Nanobody Changes Against a MarR-Family Transcriptional Regulator

The target was a transcriptional regulator of the MarR family from Pseudomonadota; the sequence shown may be only one domain of it.

Target sequence: MLPGSLQETTMLKSCASPYSHANCPSRFLLEQIADKWSVLVLGALCEKPLRFNEIKRSLEGITQKALTQCLRKLERNGIVERRVLAFSPIAVEYHITPLGHTLKEPFQALYRWTVEYLPQVAQAREVFDQRQEEQARTMSDASA

Starting binder, a nanobody numbered sequentially from its first residue: EVQLVESGGGLVQAGGSLRLSCVASGIFDDDNILAWYRQPPGNERDWVATIEDDKTKYADSVKGRFTVSRDNAKNTLYLQMNSLEPEDTATYYCWDTALEIWGQGTLVTVSS

In silico complex, binder last:
């Protein structure tokens, strides 16, 4: 039996902003899920559970090591579950958990943003790159 | 391409010991389920042992006699086999569950 309730101070130490403190629990969680492979792996698993090689095949450019580390991290955080299918030989599938499914809406919103604003971001990148090239030429010309 | 190569098999008398090795050309990961299987002459492959991280499981017929372990720095899976019996005679294979690949096998023969 637990003595009274757990200290509310412990639970209230979560940050008002997930980015304001290095040790904020929300910042830690964001760091665990906000990388390119985590987003893409969850996207691949969205339709149905998949085996390791099926996930790897669906994500162009991912290495075995990167996928293994990503799946371990997602499993450790309760977002993905590994289930054993068979024993002759042993075979496994990766499933999104109920907790993992709660990430569908935030990630879809992020994906929609990337699709809608890609042209503007591409233009901004081009403008930036042109400025860097012009600055380099100006510095070179001035050094005579 | 990742390959698995088993070694350490041979002829041994009943009651003896052998240690099998399975070396991968790729990386064994702590999250990956690695296993040993064996195929007795004229029979299907049977599960022997599984390791995932530090958790091990064994078939009832080998429990207490066989120990599976791994050395991730060497990308090597081991099977220590003690108190060998003639019924342990088989070709032993390692299995990588993530990659879904087998090794070529190593023959263990236990004579009475």
């Amino acid at each position: 039996m637990l003595p009274g309730s757990l200290q509310e101070t412990t639970m209230l130490k979560s940050c008002a902003s997930p980015y304001s403190h290095a040790n904020c629990p929300s910042r830690f969680l964001l760091e665990q899920i906000a990388d390119k492979w985590s987003v893409l792996v969850l996207g691949a698993l969205c339709e149905k559970p998949l085996r390791f090689n099926e996930i790897k095949r669906s994500l162009e450019g991912i290495t075995q090591k990167a996928l293994t580390q990503c799946l371990r991290k997602l499993e450790r955080n309760g977002i993905v579950e590994r289930r054993v299918l068979a024993f002759s030989p042993i075979a496994v599938e990766y499933h999104i958990t109920p907790l993992g499914h709660t990430l569908k809406e935030p990630f879809q919103a992020l994906y929609r943003w990337t699709v809608e604003y890609l042209p503007q971001v591409a233009q901004a990148r081009e403008v930036f790159d042109q400025r860097q090239e012009e600055q380099a030429r100006t510095m070179s010309d001035a050094s005579a | 391409e990742v390959q698995l190569v088993e070694s350490g098999g041979g002829l041994v008398q009943a009651g003896g010991s052998l240690r099998l090795s399975c070396v991968a050309s790729g990386i064994f990961d702590d999250d990956n389920i690695l296993a040993w299987y064996r195929q007795p002459p004229g029979n299907e492959r049977d599960w022997v042992a599984t390791i995932e991280d530090d958790k091990t499981k064994y078939a009832d017929s080998v429990k207490g006699r066989f120990t599976v372990s791994r050395d991730n720095a060497k990308n090597t899976l081991y099977l220590q086999m003690n108190s060998l019996e003639p019924e342990d005679t088989a070709t032993y294979y390692c299995w990588d569950t993530a990659l879904e690949i087998w090794g070529q096998g190593t023959l263990v023969t236990v004579s009475s």

Every structure described here, and every verdict that a change strengthened, weakened or preserved binding, was computed rather than measured.

1. The first mutant carried T97V and L99F, both in CDR3 of the binder. Thr97 packed against Ile90, Ala91 and Val92 on a strand of the target. Leu99 lay against Gln64 on a target helix, while its backbone hydrogen-bonded to Asn53. Predicted binding by the T97V/L99F variant surpassed that of the starting design, so the mutant became the current lead. Val97 still packed on Ile90 and Ala91, and Phe99 kept its earlier contacts while adding Phe52. A likely reason is that both new side chains suited nonpolar surroundings better, Val by losing a hydroxyl and Phe by offering a larger aromatic face. The two changes were not separated.

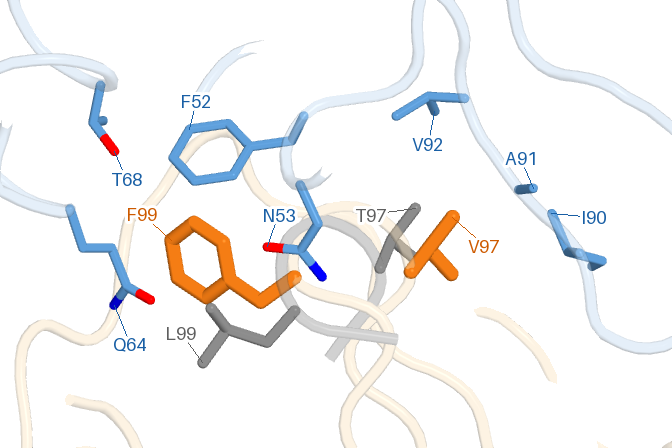
Close-up of T97V and L99F near target residues Phe52, Gln64, Ile90 and Ala91, with the old side chains in gray, the new ones in orange and the target's residues in blue. Dashes in these pictures mark polar contacts in a single prediction; some don't hold up in repeat predictions, and the text doesn't count them.

2. The next mutant combined W95I and V97E, again in CDR3. Trp95 packed on the target's Pro89, and its side chain hydrogen-bonded to the backbone of Ile90. Val97 sat on Ile90 and Ala91. Relative to the current lead, W95I/V97E was predicted to make the interaction with the target much weaker, and the lead stayed as it was. The model found no reliable placement for the mutant, so there were no new contacts to read. Glu97 would have brought a negative charge to a nonpolar patch, and Ile95 could not replace the hydrogen bond from the Trp side chain; either may have contributed.

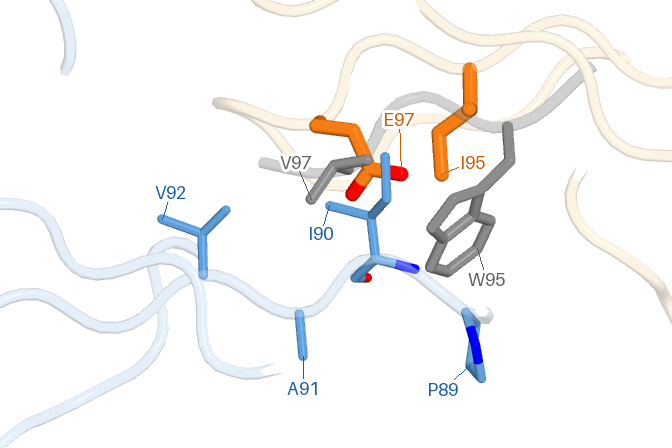
Close-up of W95I and V97E near target residues Pro89, Ile90, Ala91 and Val92.

3. This mutant paired V97Y with F99H. In the current lead, Val97 covered Ile90 and Ala91, while Phe99 packed on Phe52 and Gln64 and held Asn53 through its backbone. Probably, V97Y/F99H leaves the binder binding the target far less tightly, according to the prediction, and it was not carried forward. Once more the modelled complex was too uncertain to supply contacts. Tyr is much bulkier than Val, and His is more polar than Phe, so a poorer fit at one or both positions is a reasonable inference.

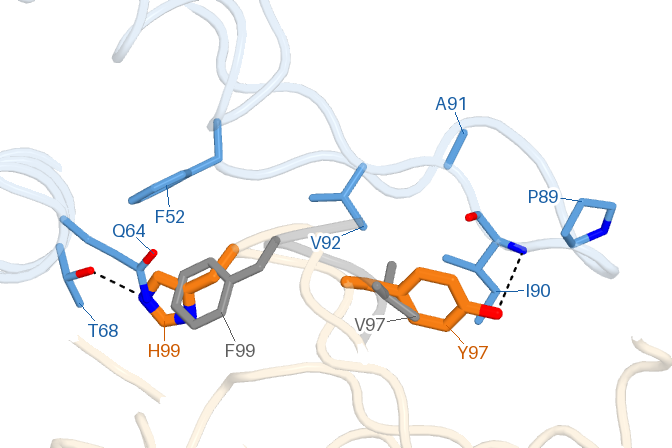
Close-up of V97Y and F99H near target residues Phe52, Gln64, Ile90 and Ala91.

4. Here V97E returned, this time beside F99S. The old residues were the same pair, Val97 on the strand at Ile90 and Ala91, and Phe99 on the helices at Phe52 and Gln64. The V97E/F99S variant showed sharply reduced predicted binding to the target, and the current lead was kept. No trustworthy pose emerged. The likely difficulty was a charge placed against a nonpolar strand together with the loss of a large aromatic side chain, though this mutant could not say which mattered more.

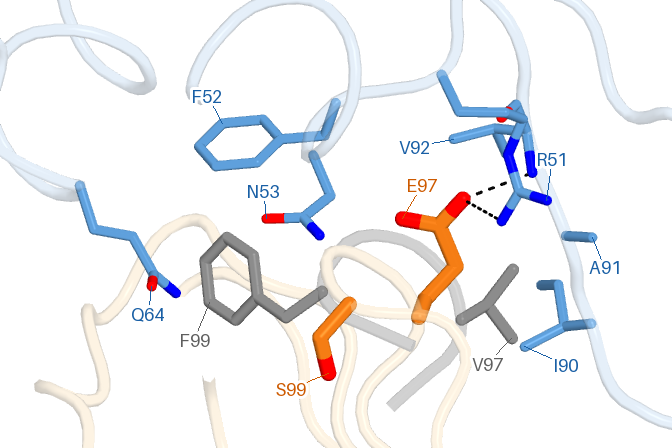
Close-up of V97E and F99S near target residues Phe52, Asn53, Gln64, Ile90 and Ala91.

5. The next mutant joined D31Q in CDR1 to A98E in CDR3. Asp31 packed on and formed a salt bridge with the target's Arg72, and its backbone hydrogen-bonded to Arg82. Ala98 made only slight contact with Phe52 and Val92. D31Q/A98E vs. the current lead (predicted binding): advantage to the mutant, which became the new lead. Gln31 kept a hydrogen bond to Arg72 and the backbone bond to Arg82. Glu98 packed on Phe52 and Tyr94, paired with Arg82 in a salt bridge and hydrogen-bonded to Tyr94. These gains came even though Tyr37 and Trp95 lost contacts around Pro89 and Ile90. The opposite charges of Glu98 and Arg82 offer a plausible reason, but D31Q was present too.

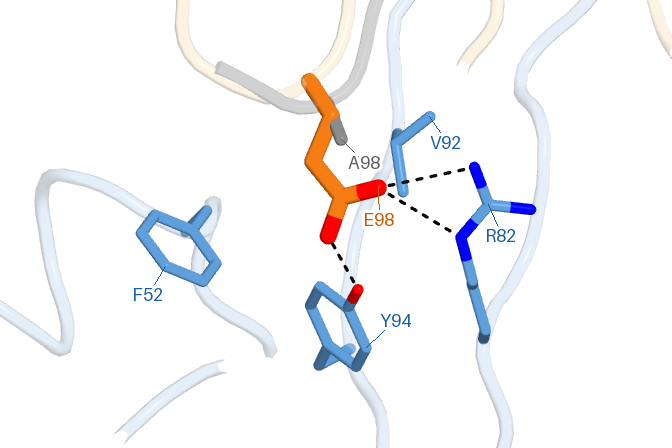
Close-up of A98E near target residues Phe52, Arg82, Val92 and Tyr94.

6. This mutant tested E98Y with E100S, both in CDR3. Glu98 held Arg82 and Tyr94 and packed on Phe52; Glu100 only grazed Arg51 and Asn53. Predicted binding by the E98Y/E100S variant trailed that of the current lead, which remained in place. The binder shifted on the target. Tyr98 packed on Phe52 and Gln64 and formed a backbone-to-backbone hydrogen bond with Asn53, while Ser100 made little contact with Arg51. Tyr37 regained Pro89 and the backbone of Ile90, but Asp29 lost its salt bridge with Arg72 and Phe99 came off Phe52. Tyr98 could not replace the charge pairing with Arg82, which may explain part of the decline.

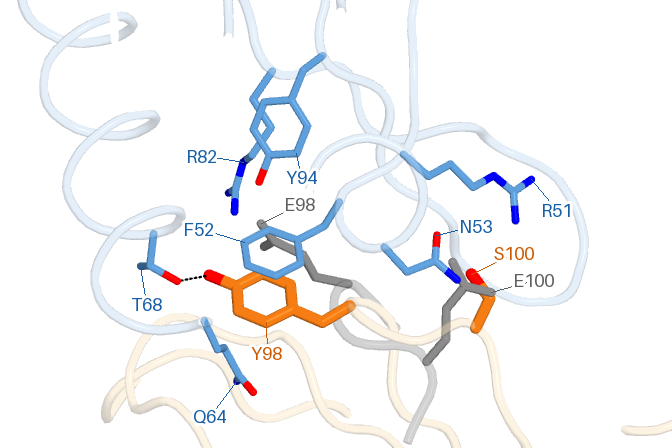
Close-up of E98Y and E100S near target residues Arg51, Phe52, Asn53, Arg82 and Tyr94.

7. D29K in CDR1 was combined with E98L in CDR3. Asp29 formed a salt bridge with Arg72, and Glu98 made the contacts with Phe52, Arg82 and Tyr94 already described. Relative to the current lead, D29K/E98L was predicted to make the interaction neither stronger nor weaker, and the lead was unchanged. Lys29 had no lasting contact with the target, whereas Leu98 still packed on Phe52 and Tyr94. The pose moved again: Tyr37 recovered Pro89 and the Ile90 backbone, Trp47 reached Ile90, and Ile33 left Val84. The added nonpolar contacts may have offset the two lost salt bridges.

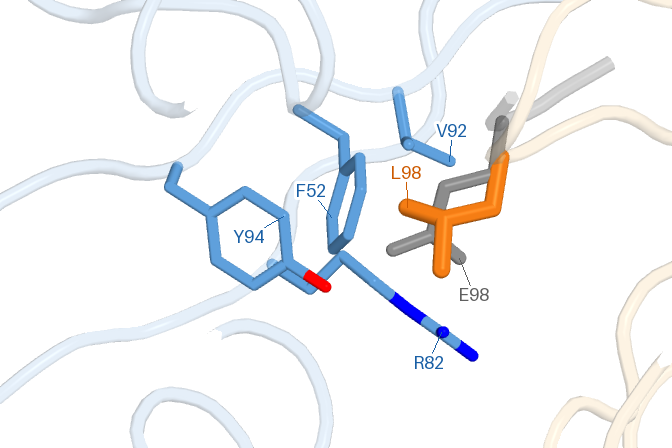
Close-up of E98L near target residues Phe52, Arg82, Val92 and Tyr94.

8. The changes in this mutant were Q31S and E98F. Gln31 hydrogen-bonded to Arg72 and, through its backbone, to Arg82; Glu98 was the residue paired with Arg82 and Tyr94. Probably, Q31S/E98F leaves the binder binding the target far less tightly, by the same kind of prediction, so it was set aside. Yet Ser31 kept both hydrogen bonds, Phe98 packed on Arg82 and Val92, and Tyr37 and Trp95 regained contacts at Pro89. Loss of the negative charge facing Arg82 may have hurt, but the contacts do not explain so large a drop, especially as E98L had fared better in the previous mutant.

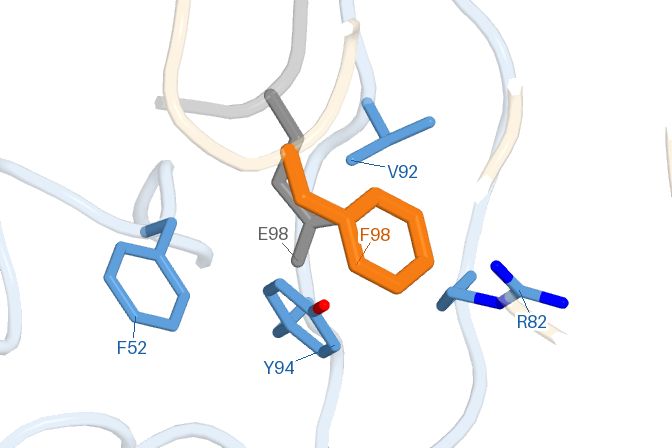
Close-up of E98F near target residues Phe52, Arg82, Val92 and Tyr94.

9. V97I and F99P came next in CDR3. Val97 packed on Ile90 and Ala91, and Phe99 on Phe52 and Gln64, with its backbone bonded to Asn53. The V97I/F99P variant showed reduced predicted binding to the target, and the current lead held. Ile97 covered Ile90, Ala91 and also Val92, while Pro99 preserved every listed contact of Phe99. Elsewhere, Tyr37 regained its contacts and Glu52 formed a salt bridge with Arg82, though Ile33 lost Val84. On contacts alone this mutant should not have slipped, so its decline remains unexplained.

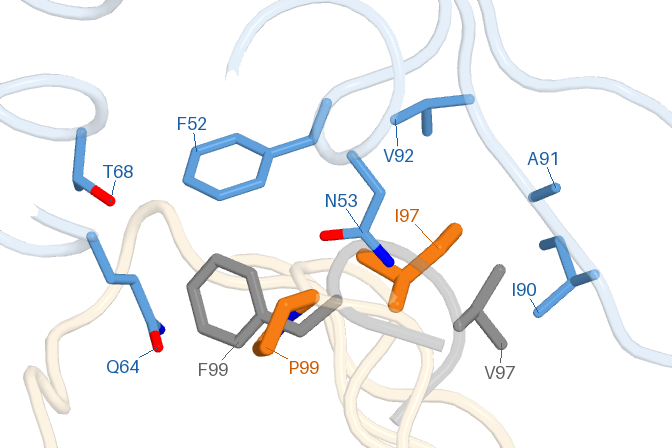
Close-up of V97I and F99P near target residues Phe52, Asn53, Gln64, Ile90 and Ala91.

10. This mutant carried D29Y in CDR1 and I101S in CDR3. Asp29 was joined to Arg72 by a salt bridge, and Ile101 lightly brushed Gln64. D29Y/I101S vs. the current lead (predicted binding): a tie, with no replacement of the lead. Tyr29 packed on Thr68 and Arg72, and Ser101 lost even the light contact. Packing by the larger aromatic side chain probably made up for the missing salt bridge.

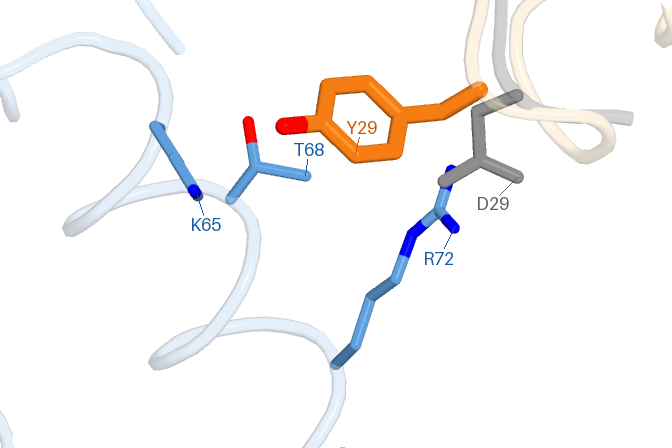
Close-up of D29Y near target residues Lys65, Thr68 and Arg72.

11. I33L in CDR1 was tried with F99S in CDR3. Ile33 packed on Val84, a strand residue of the target, and Phe99 occupied its usual place on Phe52 and Gln64. Predicted binding by the I33L/F99S variant trailed that of the current lead, so neither change was kept. Leu33 still packed on Val84. Ser99 retained the backbone hydrogen bond to Asn53 but lost the packing on both helix residues. Tyr37 and Glu52 gained contacts, which did not rescue the mutant. Ser is small and polar, and probably could not fill the space Phe had covered.

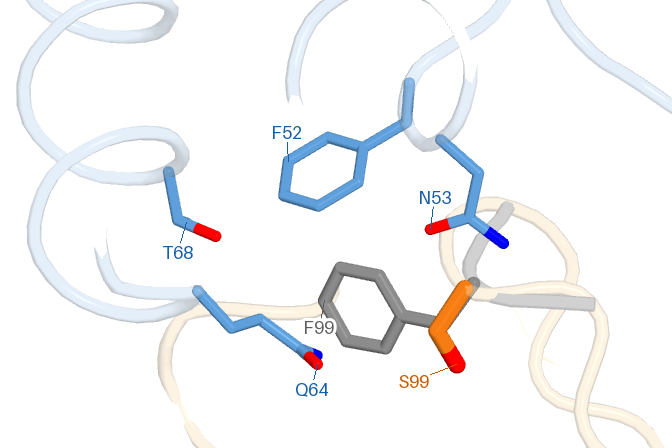
Close-up of F99S near target residues Phe52, Asn53, Gln64 and Thr68.

12. Q31D restored the starting residue at position 31, and D53G altered CDR2. Gln31 hydrogen-bonded to Arg72, with its backbone on Arg82, while Asp53 had no stable contact with the target. Relative to the current lead, Q31D/D53G was predicted to make the interaction neither stronger nor weaker, and the lead stood. Asp31 packed on Arg72, recovered the salt bridge and kept the backbone bond to Arg82. Gly53 remained clear of the target, and Val2 gained contacts with Gln64. Both Gln and Asp can engage a positively charged Arg, which fits the even result.

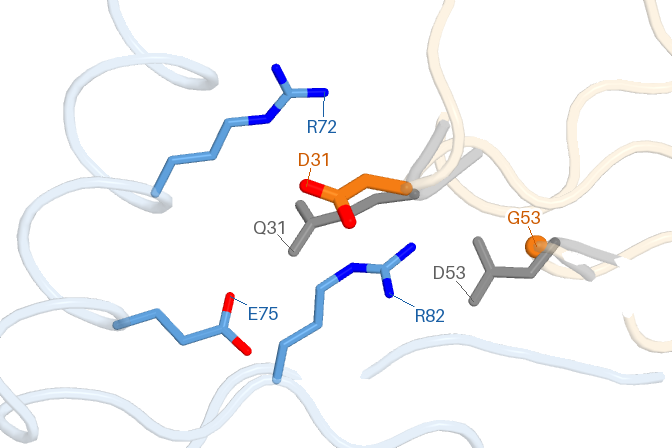
Close-up of Q31D and D53G near target residues Arg72, Glu75 and Arg82.

13. N32Q and I33L were neighboring changes in CDR1. Asn32 had no settled contact with the target; Ile33 packed on Val84. Probably, N32Q/I33L leaves the binder binding the target more tightly, according to the prediction, and this mutant became the current lead. Gln32 hydrogen-bonded to Arg72, and Leu33 stayed on Val84. Tyr37 regained Pro89 and the Ile90 backbone, and Glu52 formed a salt bridge with Arg82, while Gln31 gave up its hydrogen bonds to Arg72 and Arg82. The longer side chain of Gln32 may have allowed it to reach Arg72, but the share due to each change is unknown.

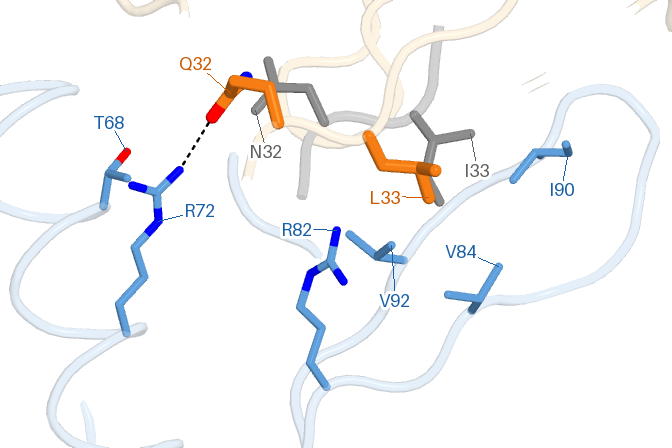
Close-up of N32Q and I33L near target residues Arg72, Arg82, Val84 and Ile90.

14. This mutant brought L33R together with E98F. Leu33 packed on Val84, and Glu98 held Arg82 by a salt bridge and Tyr94 by a hydrogen bond and packing. The L33R/E98F variant showed sharply reduced predicted binding to the target, leaving the lead in place. No dependable arrangement of the complex was found. Arg33 would have put a positive charge where a nonpolar residue had met Val84, while Phe98 removed a negative charge from beside Arg82; both are plausible causes.

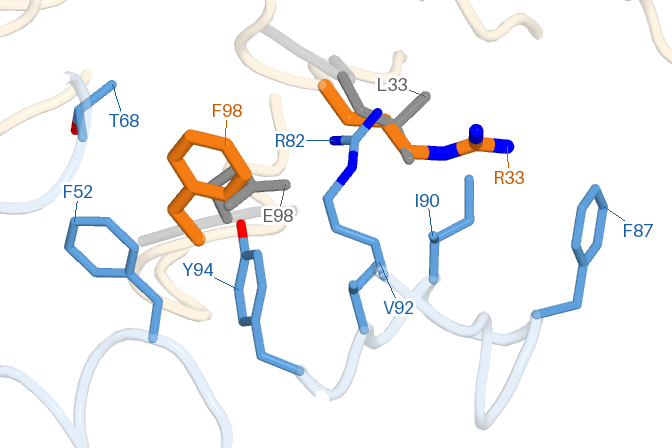
Close-up of L33R and E98F near target residues Phe52, Arg82, Val92 and Tyr94.

15. Q31D reappeared, now with F99K. Gln31 packed on Arg72, and Phe99 packed on Phe52 and Gln64 with its backbone bonded to Asn53. Q31D/F99K vs. the current lead (predicted binding): a large advantage to the lead, which was retained. Asp31 formed a salt bridge with Arg72, and Lys99 kept the listed contacts of Phe99. However, Ile27 lost its packing on Lys65 and Thr68, and Gln32 lost its hydrogen bond to Arg72. Lys99 replaced an aromatic ring with a charged chain, a possible cause, but the contacts account for only part of the fall.

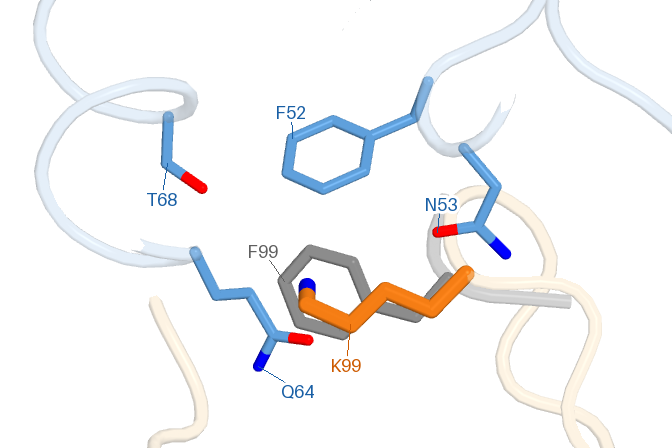
Close-up of F99K near target residues Phe52, Asn53, Gln64 and Thr68.

16. D29K and E98L were tried together again, now on the lead containing Gln32 and Leu33. Asp29 formed its salt bridge with Arg72, and Glu98 engaged Arg82 and Tyr94. Predicted binding by the D29K/E98L variant trailed that of the current lead, and the changes were dropped. Lys29 found no stable partner, and Leu98 only skimmed Phe52, Arg82, Val92 and Tyr94. Ile27 also left Thr68, and Gln32 lost Arg72. The same pair had tied on the earlier lead, where new nonpolar contacts appeared; here none did, which may account for the difference.

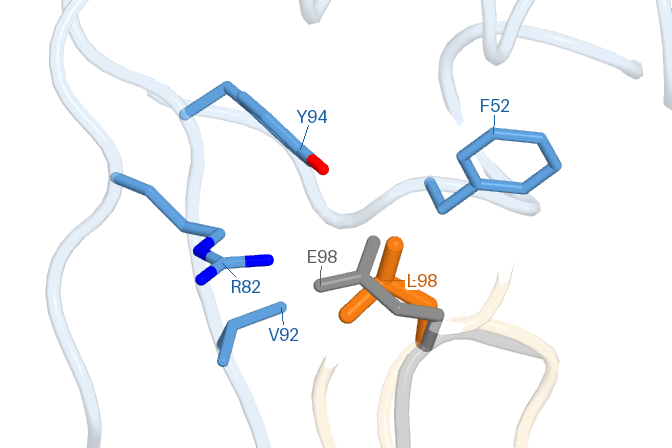
Close-up of E98L near target residues Phe52, Arg82, Val92 and Tyr94.

The overall best design was therefore the mutant from paragraph 13. It carried D31Q, N32Q, I33L, T97V, A98E and L99F, and was predicted to bind far better than the start, with moderate confidence in its modelled interface.

Best design: EVQLVESGGGLVQAGGSLRLSCVASGIFDDQQLLAWYRQPPGNERDWVATIEDDKTKYADSVKGRFTVSRDNAKNTLYLQMNSLEPEDTATYYCWDVEFEIWGQGTLVTVSS

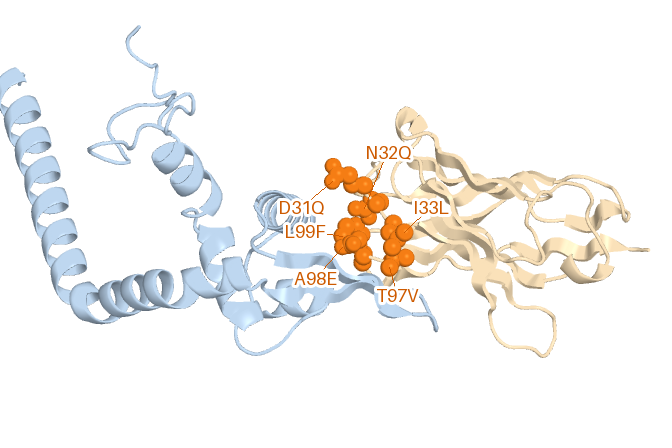
The whole final complex, with the target in pale blue, the binder in pale orange and the side chains that differ from the start as orange spheres.

What this target wants from a binder

The predictions favored a nonpolar center with polar or charged contacts around it. At position 97, facing Ile90 and Ala91, a compact nonpolar side chain such as Val was preferred. Glu and Tyr both accompanied large losses, and Ile did not help in its one pairing. Trp95 beside Pro89 also seemed worth keeping, though its only replacement was tested with V97E.

Position 99 favored Phe against Phe52 and Gln64. His, Ser, Pro and Lys all appeared in weaker mutants, always with a second change. Position 33 accepted Ile or Leu near Val84, while Arg there coincided with a collapse.

Around the nonpolar center, the target's Arg residues favored acidic or hydrogen-bonding partners. Glu98 suited Arg82 and Tyr94; Tyr, Leu and Phe never improved on it, although Leu once tied. Near Arg72, Gln32 appeared in the best design, and position 31 accepted Gln or Asp. Position 29 was more forgiving: Asp served well and Tyr tied, but Lys tied once and later accompanied a loss.

The advice the predictions support is to keep charge away from Ile90 and Ala91, keep a broad aromatic side chain at 99, and place negative charge near Arg82. Because every mutant carried two changes, these are leanings rather than proven rules for single residues.